The site on this Oscillospiraceae tautomerase family protein poses a problem of mixed chemistry. Aromatic and methionine side chains lie among charged groups and loop backbone, so a binder has to cover greasy surface without stranding the polar groups beside it. The binder here is a nanobody, numbered sequentially along its chain, as is the target. All structures and binding effects described are computed, not observed.

Target sequence: MPIITVSYEKGQFTGDGQALLHGVREALTAAFSLPPDDVFTLLRVYEPEYVRFPKGQETSILVEVSCFSGRSAEQKERFFQLAARAVTDVGGDAEHMLAVVHDITMENWGVWGGQSAKKAFAPK

Starting nanobody: QVQLQESGGGLVQAGGSLRLSCAASGIFINTFLVAWYRQTPGKQRERIAIIDPDGDADYVDSVKGRFTISRDDAKNTMYLQMNSLIPEDTAVYYCNLIFPRWGGTEEFWGRGTQVTVSS

This is the structural model for those sequences.
């Protein structure tokens, strides 16, 4: 149940934002061996007055993933490569894709009306 | 296709030790909870040990201090070290992978390996 957030400045990426989200989700599910229906995806398109990227990087696409910890460096590298390809496939600037994977231990996940995931997913 | 294969079972004298292994294929175990169950004839399977992806383990009282669950995610394998075995430990031992999902859990089971502790 990872959470993916894709962010960019309106007008700097002009492709299909839903196609971009879909491609990044497919990149994650392939790299992390996840079922597609277990991934939350959010698109954040910022108006220019609410964003300031570094000079020369205004075309950036930010990809943030929050997930359970334990995935290998190799799995994360595969995700970065597949995500960059997904960005290129929809006309985005993959050279300015910045992707971050947040490894979050189970005790830091709240589920199902406020239960700790550490307790809620133990069978019985 | 996900497959789990237990090994390391067999006959051992009371006071002895065994190490069970469970090798997974078709899936990476590194974000799963991993458990060992055992079952004696006529009884329901009992979870005896569980270890989460963060390495925190828990045990039922009857094996605590004698059994140790571990995982080697690089080898896609989990283990149960069983020390100070007693005849009451005689059972079929099953490995179990638990995949946490928003809609609940999905579980995968091994075929089991027999452990027999003679007095």
């Amino acid at each position: 149940m990872p959470i993916i957030t894709v962010s960019y400045e309106k007008g700097q990426f002009t492709g299909d934002g839903q196609a971009l989200l879909h491609g990044v989700r497919e990149a994650l599910t392939a790299a992390f061996s996840l079922p597609p229906d277990d991934v939350f995806t959010l698109l954040r398109v910022y108006e220019p007055e609410y964003v300031r990227f570094p000079k020369g990087q205004e075309t950036s696409i930010l990809v943030e993933v929050s997930c359970f910890s334990g995935r290998s460096a190799e799995q994360k590298e595969r995700f970065f490569q597949l995500a960059a390809r997904a960005v290129t496939d929809v006309g985005g600037d993959a050279e300015h894709m910045l992707a971050v994977v947040h490894d979050i231990t189970m005790e830091n996940w709240g589920v199902w009306g406020g239960q700790s995931a550490k307790k809620a997913f133990a069978p019985k | 296709q996900v497959q789990l294969q237990e090994s390391g079972g067999g006959l051992v004298q009371a006071g002895g030790s065994l190490r069970l292994s469970c090798a997974a294929s078709g899936i990476f175990i590194n974000t799963f909870l991993v458990a060992w169950y055992r079952q004696t004839p006529g009884k329901q399977r009992e979870r005896i040990a569980i270890i989460d992806p963060d390495g925190d383990a828990d045990y039922v009282d009857s094996v605590k201090g004698r059994f140790t669950i571990s995982r080697d995610d690089a080898k896609n394998t989990m283990y149960l070290q069983m020390n100070s075995l007693i005849p009451e430990d005689t059972a079929v031992y099953y490995c179990n992978l638990i995949f946490p999902r928003w809609g609940g859990t999905e579980e995968f089971w091994g075929r089991g390996t027999q452990v027999t502790v003679s007095s």

At the outset, the binder's CDR1 meets the target's Gly70, Arg71 and Gln75, and its CDR2 lies against Thr105, Met106 and Lys118. CDR3 sets the binder's Pro100 on the target's Phe68 and Phe121, and its Trp102 among Met1, Phe40, Val111 and Trp112. Each step changes the best binder so far, called the parent sequence.

The first step tests proline 100 to threonine with glycine 103 to tryptophan, both in CDR3, and the predicted result is a loss of binding relative to the parent sequence. The proline rests on the target's Phe68 and Phe121, while the glycine has no lasting contact. The variant cannot be placed reliably on the target. Either change could disturb the loop's shape.

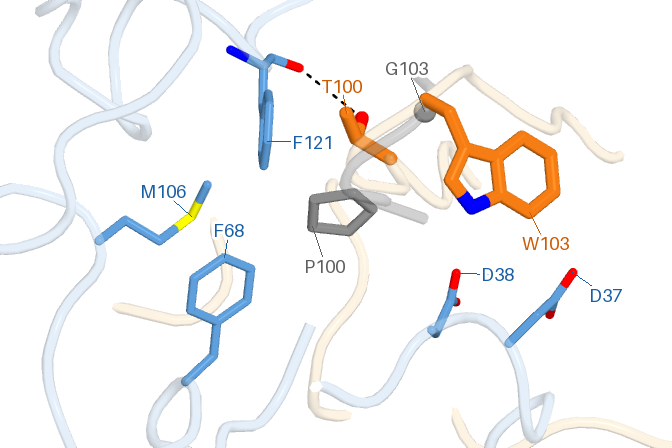
Proline 100 to threonine and glycine 103 to tryptophan near the target's Asp38, Phe68 and Phe121, with old side chains gray, new ones orange and target residues blue. Dashes in these pictures mark polar contacts in a single prediction; a bond that most other predictions lack is treated as absent in the text.

Phenylalanine 28 to leucine, in CDR1, roughly matches the parent sequence in predicted binding. The ring only grazes the target's Ser33 and Gln75, and leucine grazes Gln75, so there seems little to lose. Elsewhere, the binder's Asp54 comes near the like charge of the target's Glu107. The parent sequence stays.

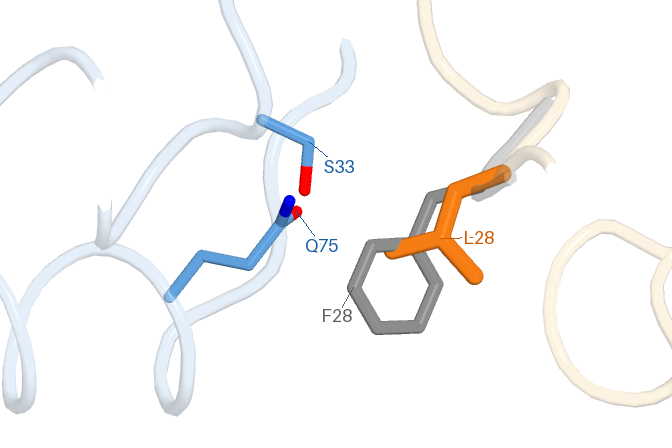
Phenylalanine 28 to leucine, with the target's Ser33 and Gln75.

Here phenylalanine 28 to leucine, joined by aspartate 54 to leucine in CDR2, lowers predicted binding, and no dependable binding geometry emerges. The first change is neutral alone, which points to the second. The aspartate lies against the target's Thr105 and hydrogen-bonds to the Met106 backbone, a bond that a leucine side chain cannot make.

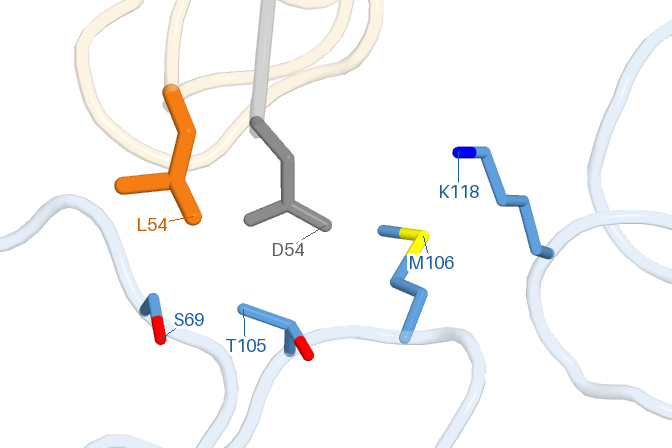
Aspartate 54 to leucine, with the target's Thr105, Met106 and Lys118.

The variant with phenylalanine 99 to leucine, in CDR3, is predicted to be about as effective a binder as the parent sequence, and is not kept. Contact with the target's Pro35 disappears, and the binder's Trp102 stops packing against the target's Trp112, while the binder's Thr31 gains a hydrogen bond to Arg71. The ring appears dispensable, or its loss is offset.

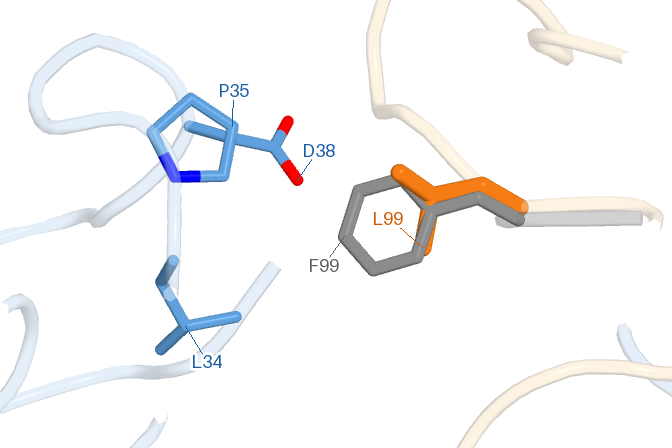
Phenylalanine 99 to leucine, with the target's Leu34, Pro35 and Asp38.

If you change arginine 101 to tyrosine in CDR3, predicted binding stays about where it is. Arginine leans on the target's Asp38, whereas tyrosine only brushes Met1, Asp38, Trp112 and Phe121. A positive charge seems optional here despite the acidic neighbor, and the parent sequence keeps its arginine.

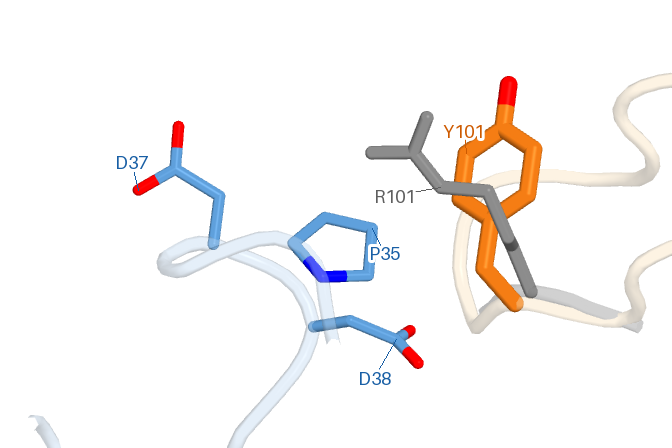
Arginine 101 to tyrosine, with the target's Pro35, Asp37 and Asp38.

Phenylalanine 99 to proline is examined next, and the computed result is a loss against the parent sequence. The model no longer settles on a convincing complex. Since leucine gives up the contact with the target's Pro35 harmlessly, the likelier trouble is proline's constraint on the backbone, directly before the binder's Pro100.

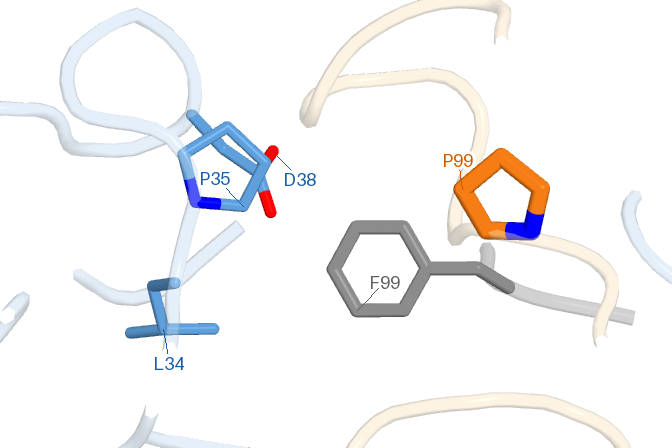
Phenylalanine 99 to proline, with the target's Leu34, Pro35 and Asp38.

Asparagine 30 to glutamate in CDR1, together with arginine 101 to lysine, stands about level with the parent sequence in the prediction. Glutamate loses the hydrogen bond to the target's Gly70 backbone, but keeps the one to Gln75 and lies against Gly70 and Arg71. Lysine meets Asp38 as arginine does, and the binder's Thr31 gains a hydrogen bond to Arg71. These exchanges may cancel, and neither change is kept.

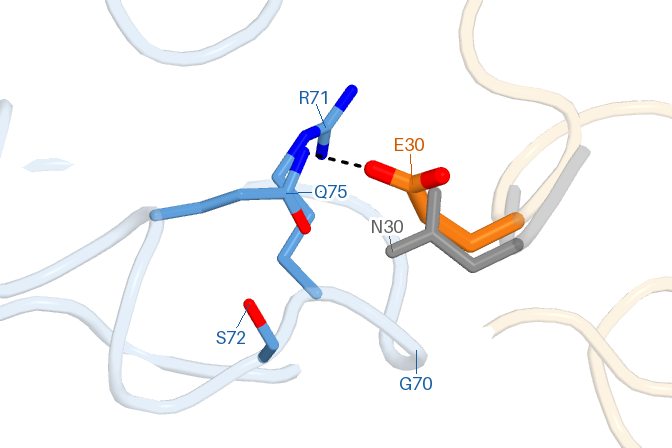
Asparagine 30 to glutamate, with the target's Gly70, Arg71 and Gln75.

In CDR2, proline 53 to leucine raises predicted binding by a large margin. Proline reaches only the target's Met106, while leucine spans Met106 and Phe68. The binder's Asp52 and Asp54 now also press against Met106. The longer nonpolar side chain probably covers hydrophobic surface that proline leaves open, helping the whole loop to seat. This variant becomes the parent sequence.

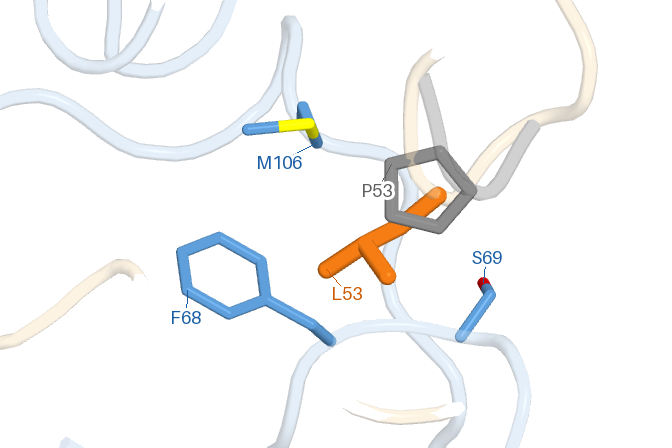
Proline 53 to leucine, with the target's Phe68, Ser69 and Met106.

With aspartate 56 to glycine, also in CDR2, the variant is a weaker predicted binder than the new parent sequence. Glycine forfeits both packing and a salt bridge with the target's Lys118. The binder's Asp54 loses its own salt bridge to that lysine, and both Asp52 and Asp54 lose their packing on the target's Met106. Aspartate 56 seems to help hold its neighbors in place.

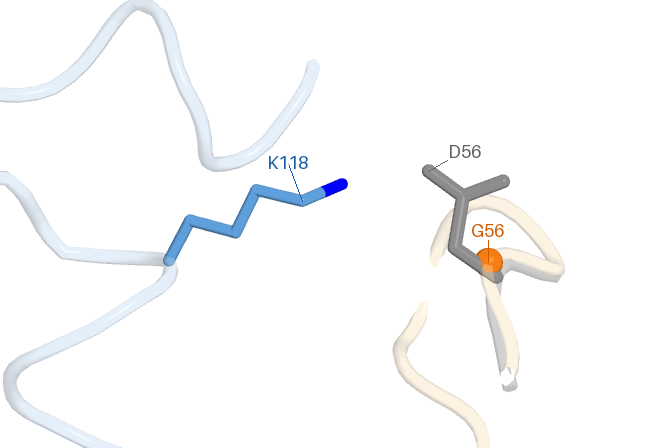
Aspartate 56 to glycine, with the target's Lys118.

If you change leucine 53 to threonine and aspartate 54 to threonine, predicted binding drops sharply, with no trustworthy placement on the target. Threonine is shorter and more polar than the leucine that covers the target's Phe68 and Met106, and lacks the charge with which aspartate pairs with Lys118. Either loss could be responsible.

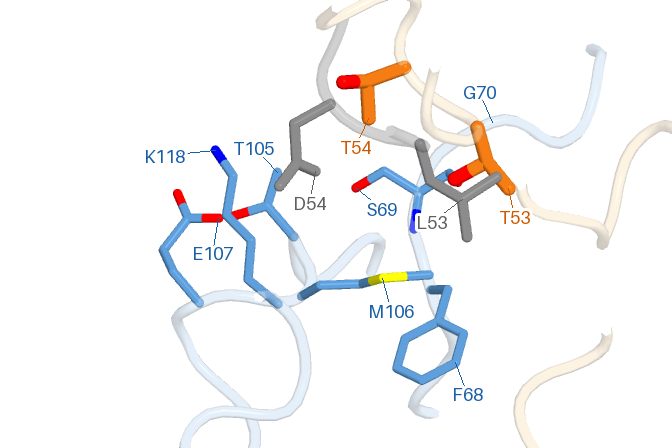
Leucine 53 and aspartate 54 to threonine, with the target's Phe68, Met106 and Lys118.

The next step pairs aspartate 56 to tyrosine with proline 100 to leucine, and the modelled result is a loss relative to the parent sequence. Tyrosine hardly reaches the target's Lys118, and the salt bridges from binder positions 54 and 56 both vanish. Leucine still covers the target's Phe68 and Phe121, though nearby binder residues shift toward Phe121. The lost charge pairing echoes the glycine variant, but leucine may share the blame.

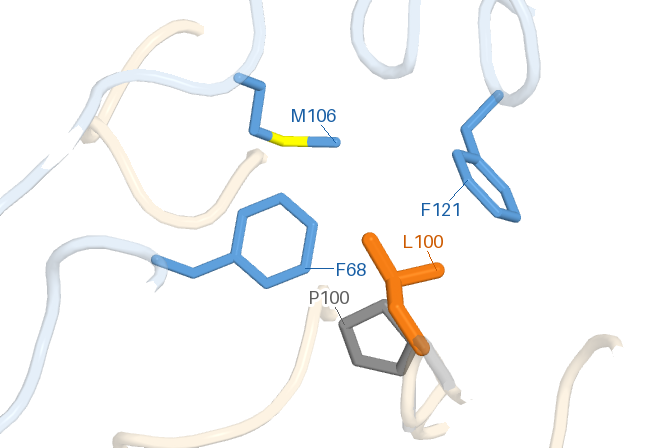
Proline 100 to leucine, with the target's Phe68, Met106 and Phe121.

Glycine 103 to serine with threonine 105 to proline, both in the binder's CDR3, is predicted to outperform the parent sequence. Neither glycine nor serine holds a contact, proline sits on the target's Phe121 as threonine does, and the binder's Phe99 loses a contact with Leu34. The contacts do not explain the gain. Both changes restrict the backbone, so a stiffer loop is one possibility. The pair is carried forward.

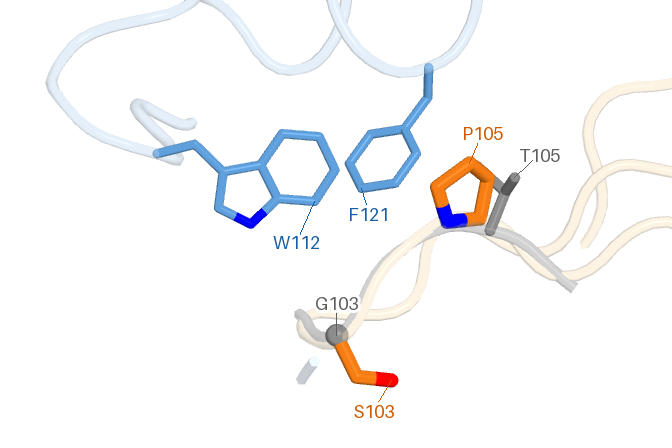
Glycine 103 to serine and threonine 105 to proline, with the target's Trp112 and Phe121.

Here proline 100 to isoleucine, made alone, lowers predicted binding. Isoleucine keeps the target's Phe68 and Phe121 and adds Met1 and Trp112. However, the binder's Asn30 loses its packing on Gly70, and its framework Arg47 moves a hydrogen bond from the Pro123 backbone to that of Phe121. Proline's compact ring probably seats the binder better, consistent with the threonine and leucine variants.

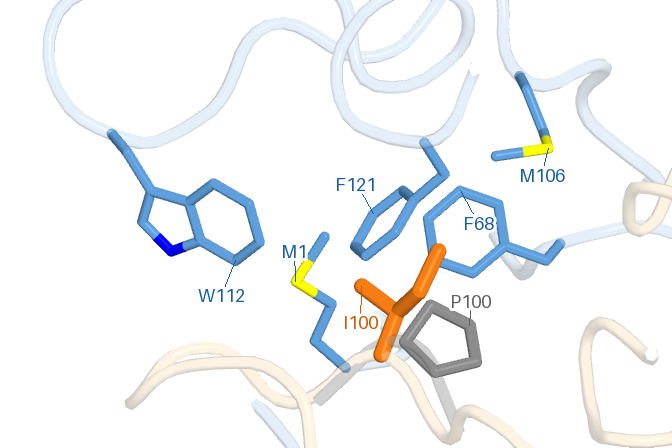
Proline 100 to isoleucine, with the target's Met1, Phe68, Trp112 and Phe121.

Carrying phenylalanine 28 to tryptophan and proline 105 to valine, the nanobody is expected to bind more weakly than the parent sequence. Tryptophan still only skims the target's Ser33, and valine still lies on Phe121, so the contacts offer no explanation. Losing proline's rigidity would fit, although the tryptophan cannot be ruled out.

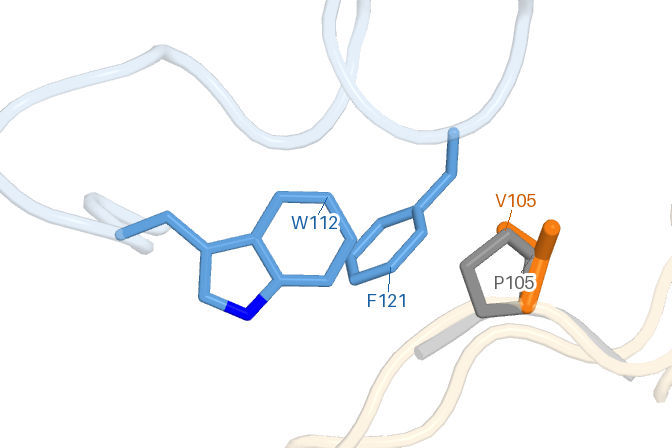
Proline 105 to valine, with the target's Trp112 and Phe121.

If you change phenylalanine 28 to methionine and proline 105 to phenylalanine, computed binding goes down. Methionine loses the faint contact with the target's Ser33, while the new ring reaches Pro123 as well as Phe121. The binder's Arg47 gains a hydrogen bond to the Ala122 backbone, and its Asn30 loses packing on Gly70. Loop shape may matter more than added contact, but the two changes are again inseparable.

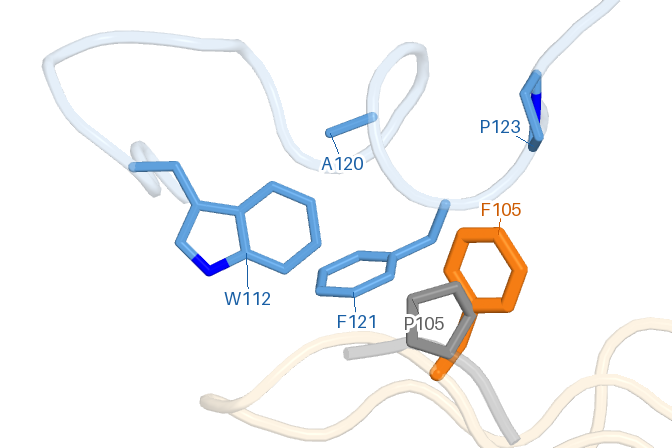
Proline 105 to phenylalanine, with the target's Trp112, Phe121 and Pro123.

Phenylalanine 28 to glutamine and threonine 31 to asparagine are examined together in CDR1, and the predicted result is a gain over the parent sequence. Glutamine remains at the fringe, near the target's Ser33. Where threonine simply rests on the target's Arg71, asparagine hydrogen-bonds to Arg71 and to the backbone of the target's Phe32 and Ser33, and lies against Leu34. The binder's Phe99 also regains Leu34. An amide, being both donor and acceptor, suits this polar edge and is the likelier contributor, though it is not tested alone. Both changes enter the parent sequence.

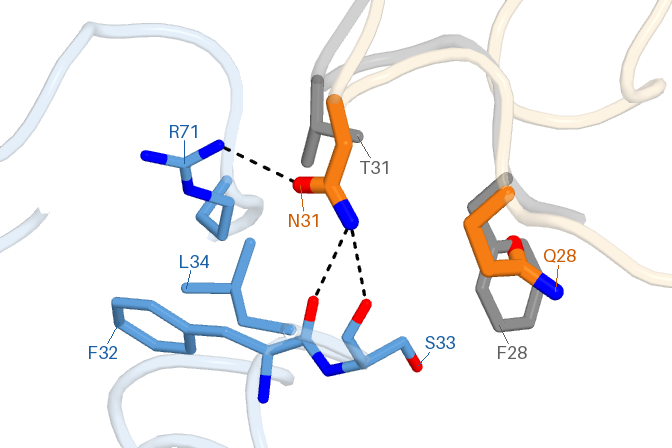
Phenylalanine 28 to glutamine and threonine 31 to asparagine, with the target's Phe32, Ser33, Leu34 and Arg71.

Aspartate 54 to leucine with tryptophan 102 to isoleucine falls far below the parent sequence in predicted binding. Leucine trades the target's Thr105, Met106 and Lys118 for contact with Ser69. Isoleucine keeps Met1, Phe40 and the backbone hydrogen bonds to Asp38 and Trp112, but no longer packs against Val111 or Trp112. The binder's Asn30 also lets go of Gly70. Both changes plausibly hurt, in unknown proportion.

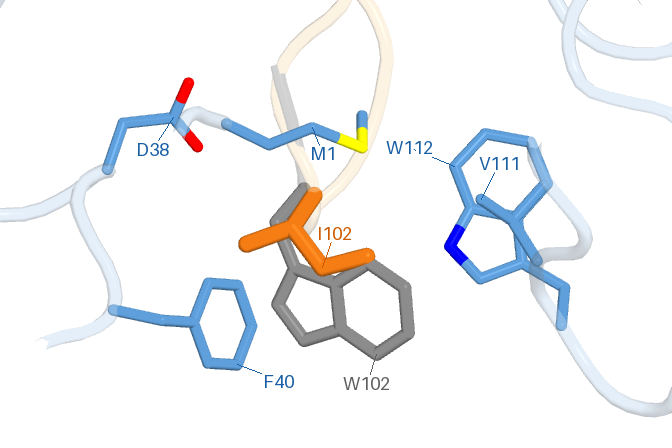
Tryptophan 102 to isoleucine, with the target's Met1, Asp38, Phe40, Val111 and Trp112.

Here aspartate 58 to glycine in CDR2, with glycine 104 to glutamate in CDR3, lowers predicted binding. A marginal contact with the target's Lys124 disappears, and glutamate, like glycine, only brushes Trp112. The binder's Ile98 and Pro105 even gain packing, on Pro123 and Trp112 respectively. The contacts leave this loss unexplained, and the parent sequence stays.

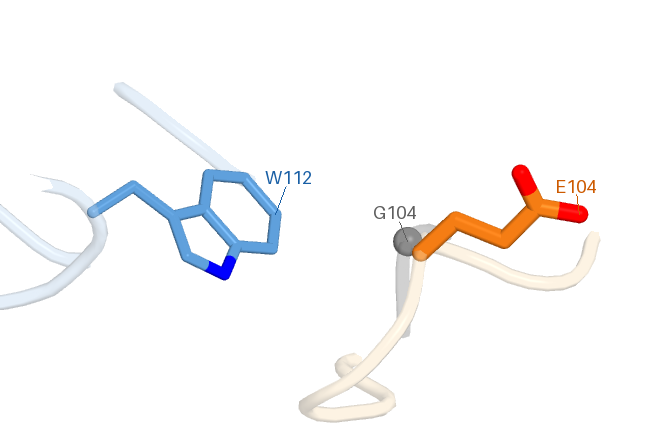
Glycine 104 to glutamate, with the target's Trp112.

The best design overall carries phenylalanine 28 to glutamine, threonine 31 to asparagine, proline 53 to leucine, glycine 103 to serine and threonine 105 to proline. It is predicted to bind far better than the starting nanobody, with a confidently modelled interface.

Final nanobody: QVQLQESGGGLVQAGGSLRLSCAASGIQINNFLVAWYRQTPGKQRERIAIIDLDGDADYVDSVKGRFTISRDDAKNTMYLQMNSLIPEDTAVYYCNLIFPRWSGPEEFWGRGTQVTVSS

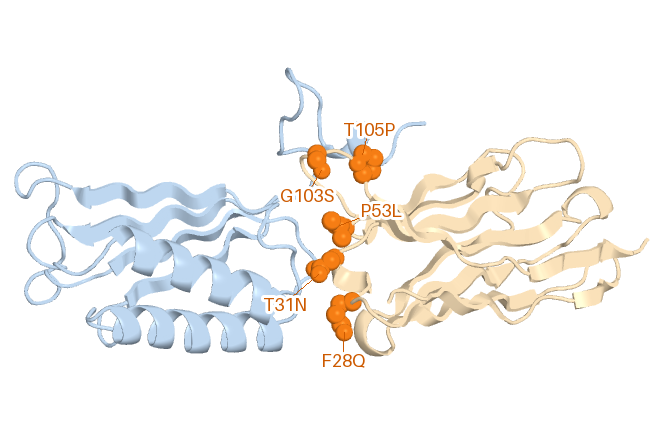
The whole final complex, with the target pale blue, the binder pale orange and side chains that differ from the start as orange spheres.

For this target, the predictions favor hydrophobic cover with a close fit. The clearest case is leucine at binder position 53, across the target's Phe68 and Met106. The binder's Pro100 suits Phe68 and Phe121, and its Trp102 spans Met1, Phe40, Val111 and Trp112, although that tryptophan is never changed alone. Around these, the predictions favor aspartates at binder positions 54 and 56 facing the target's Lys118, with the untested Asp52 alongside. They also favor Asn31 with Gln28 at the polar edge, and Pro105 with Ser103 in CDR3, each supported only as a pair.

Binder positions 28, 99 and 101 tolerate some substitution. The predictions argue against removing the acidic groups near the target's Lys118, putting proline at binder position 99, and replacing the binder's prolines at 100 or 105, even with side chains that touch more of the target.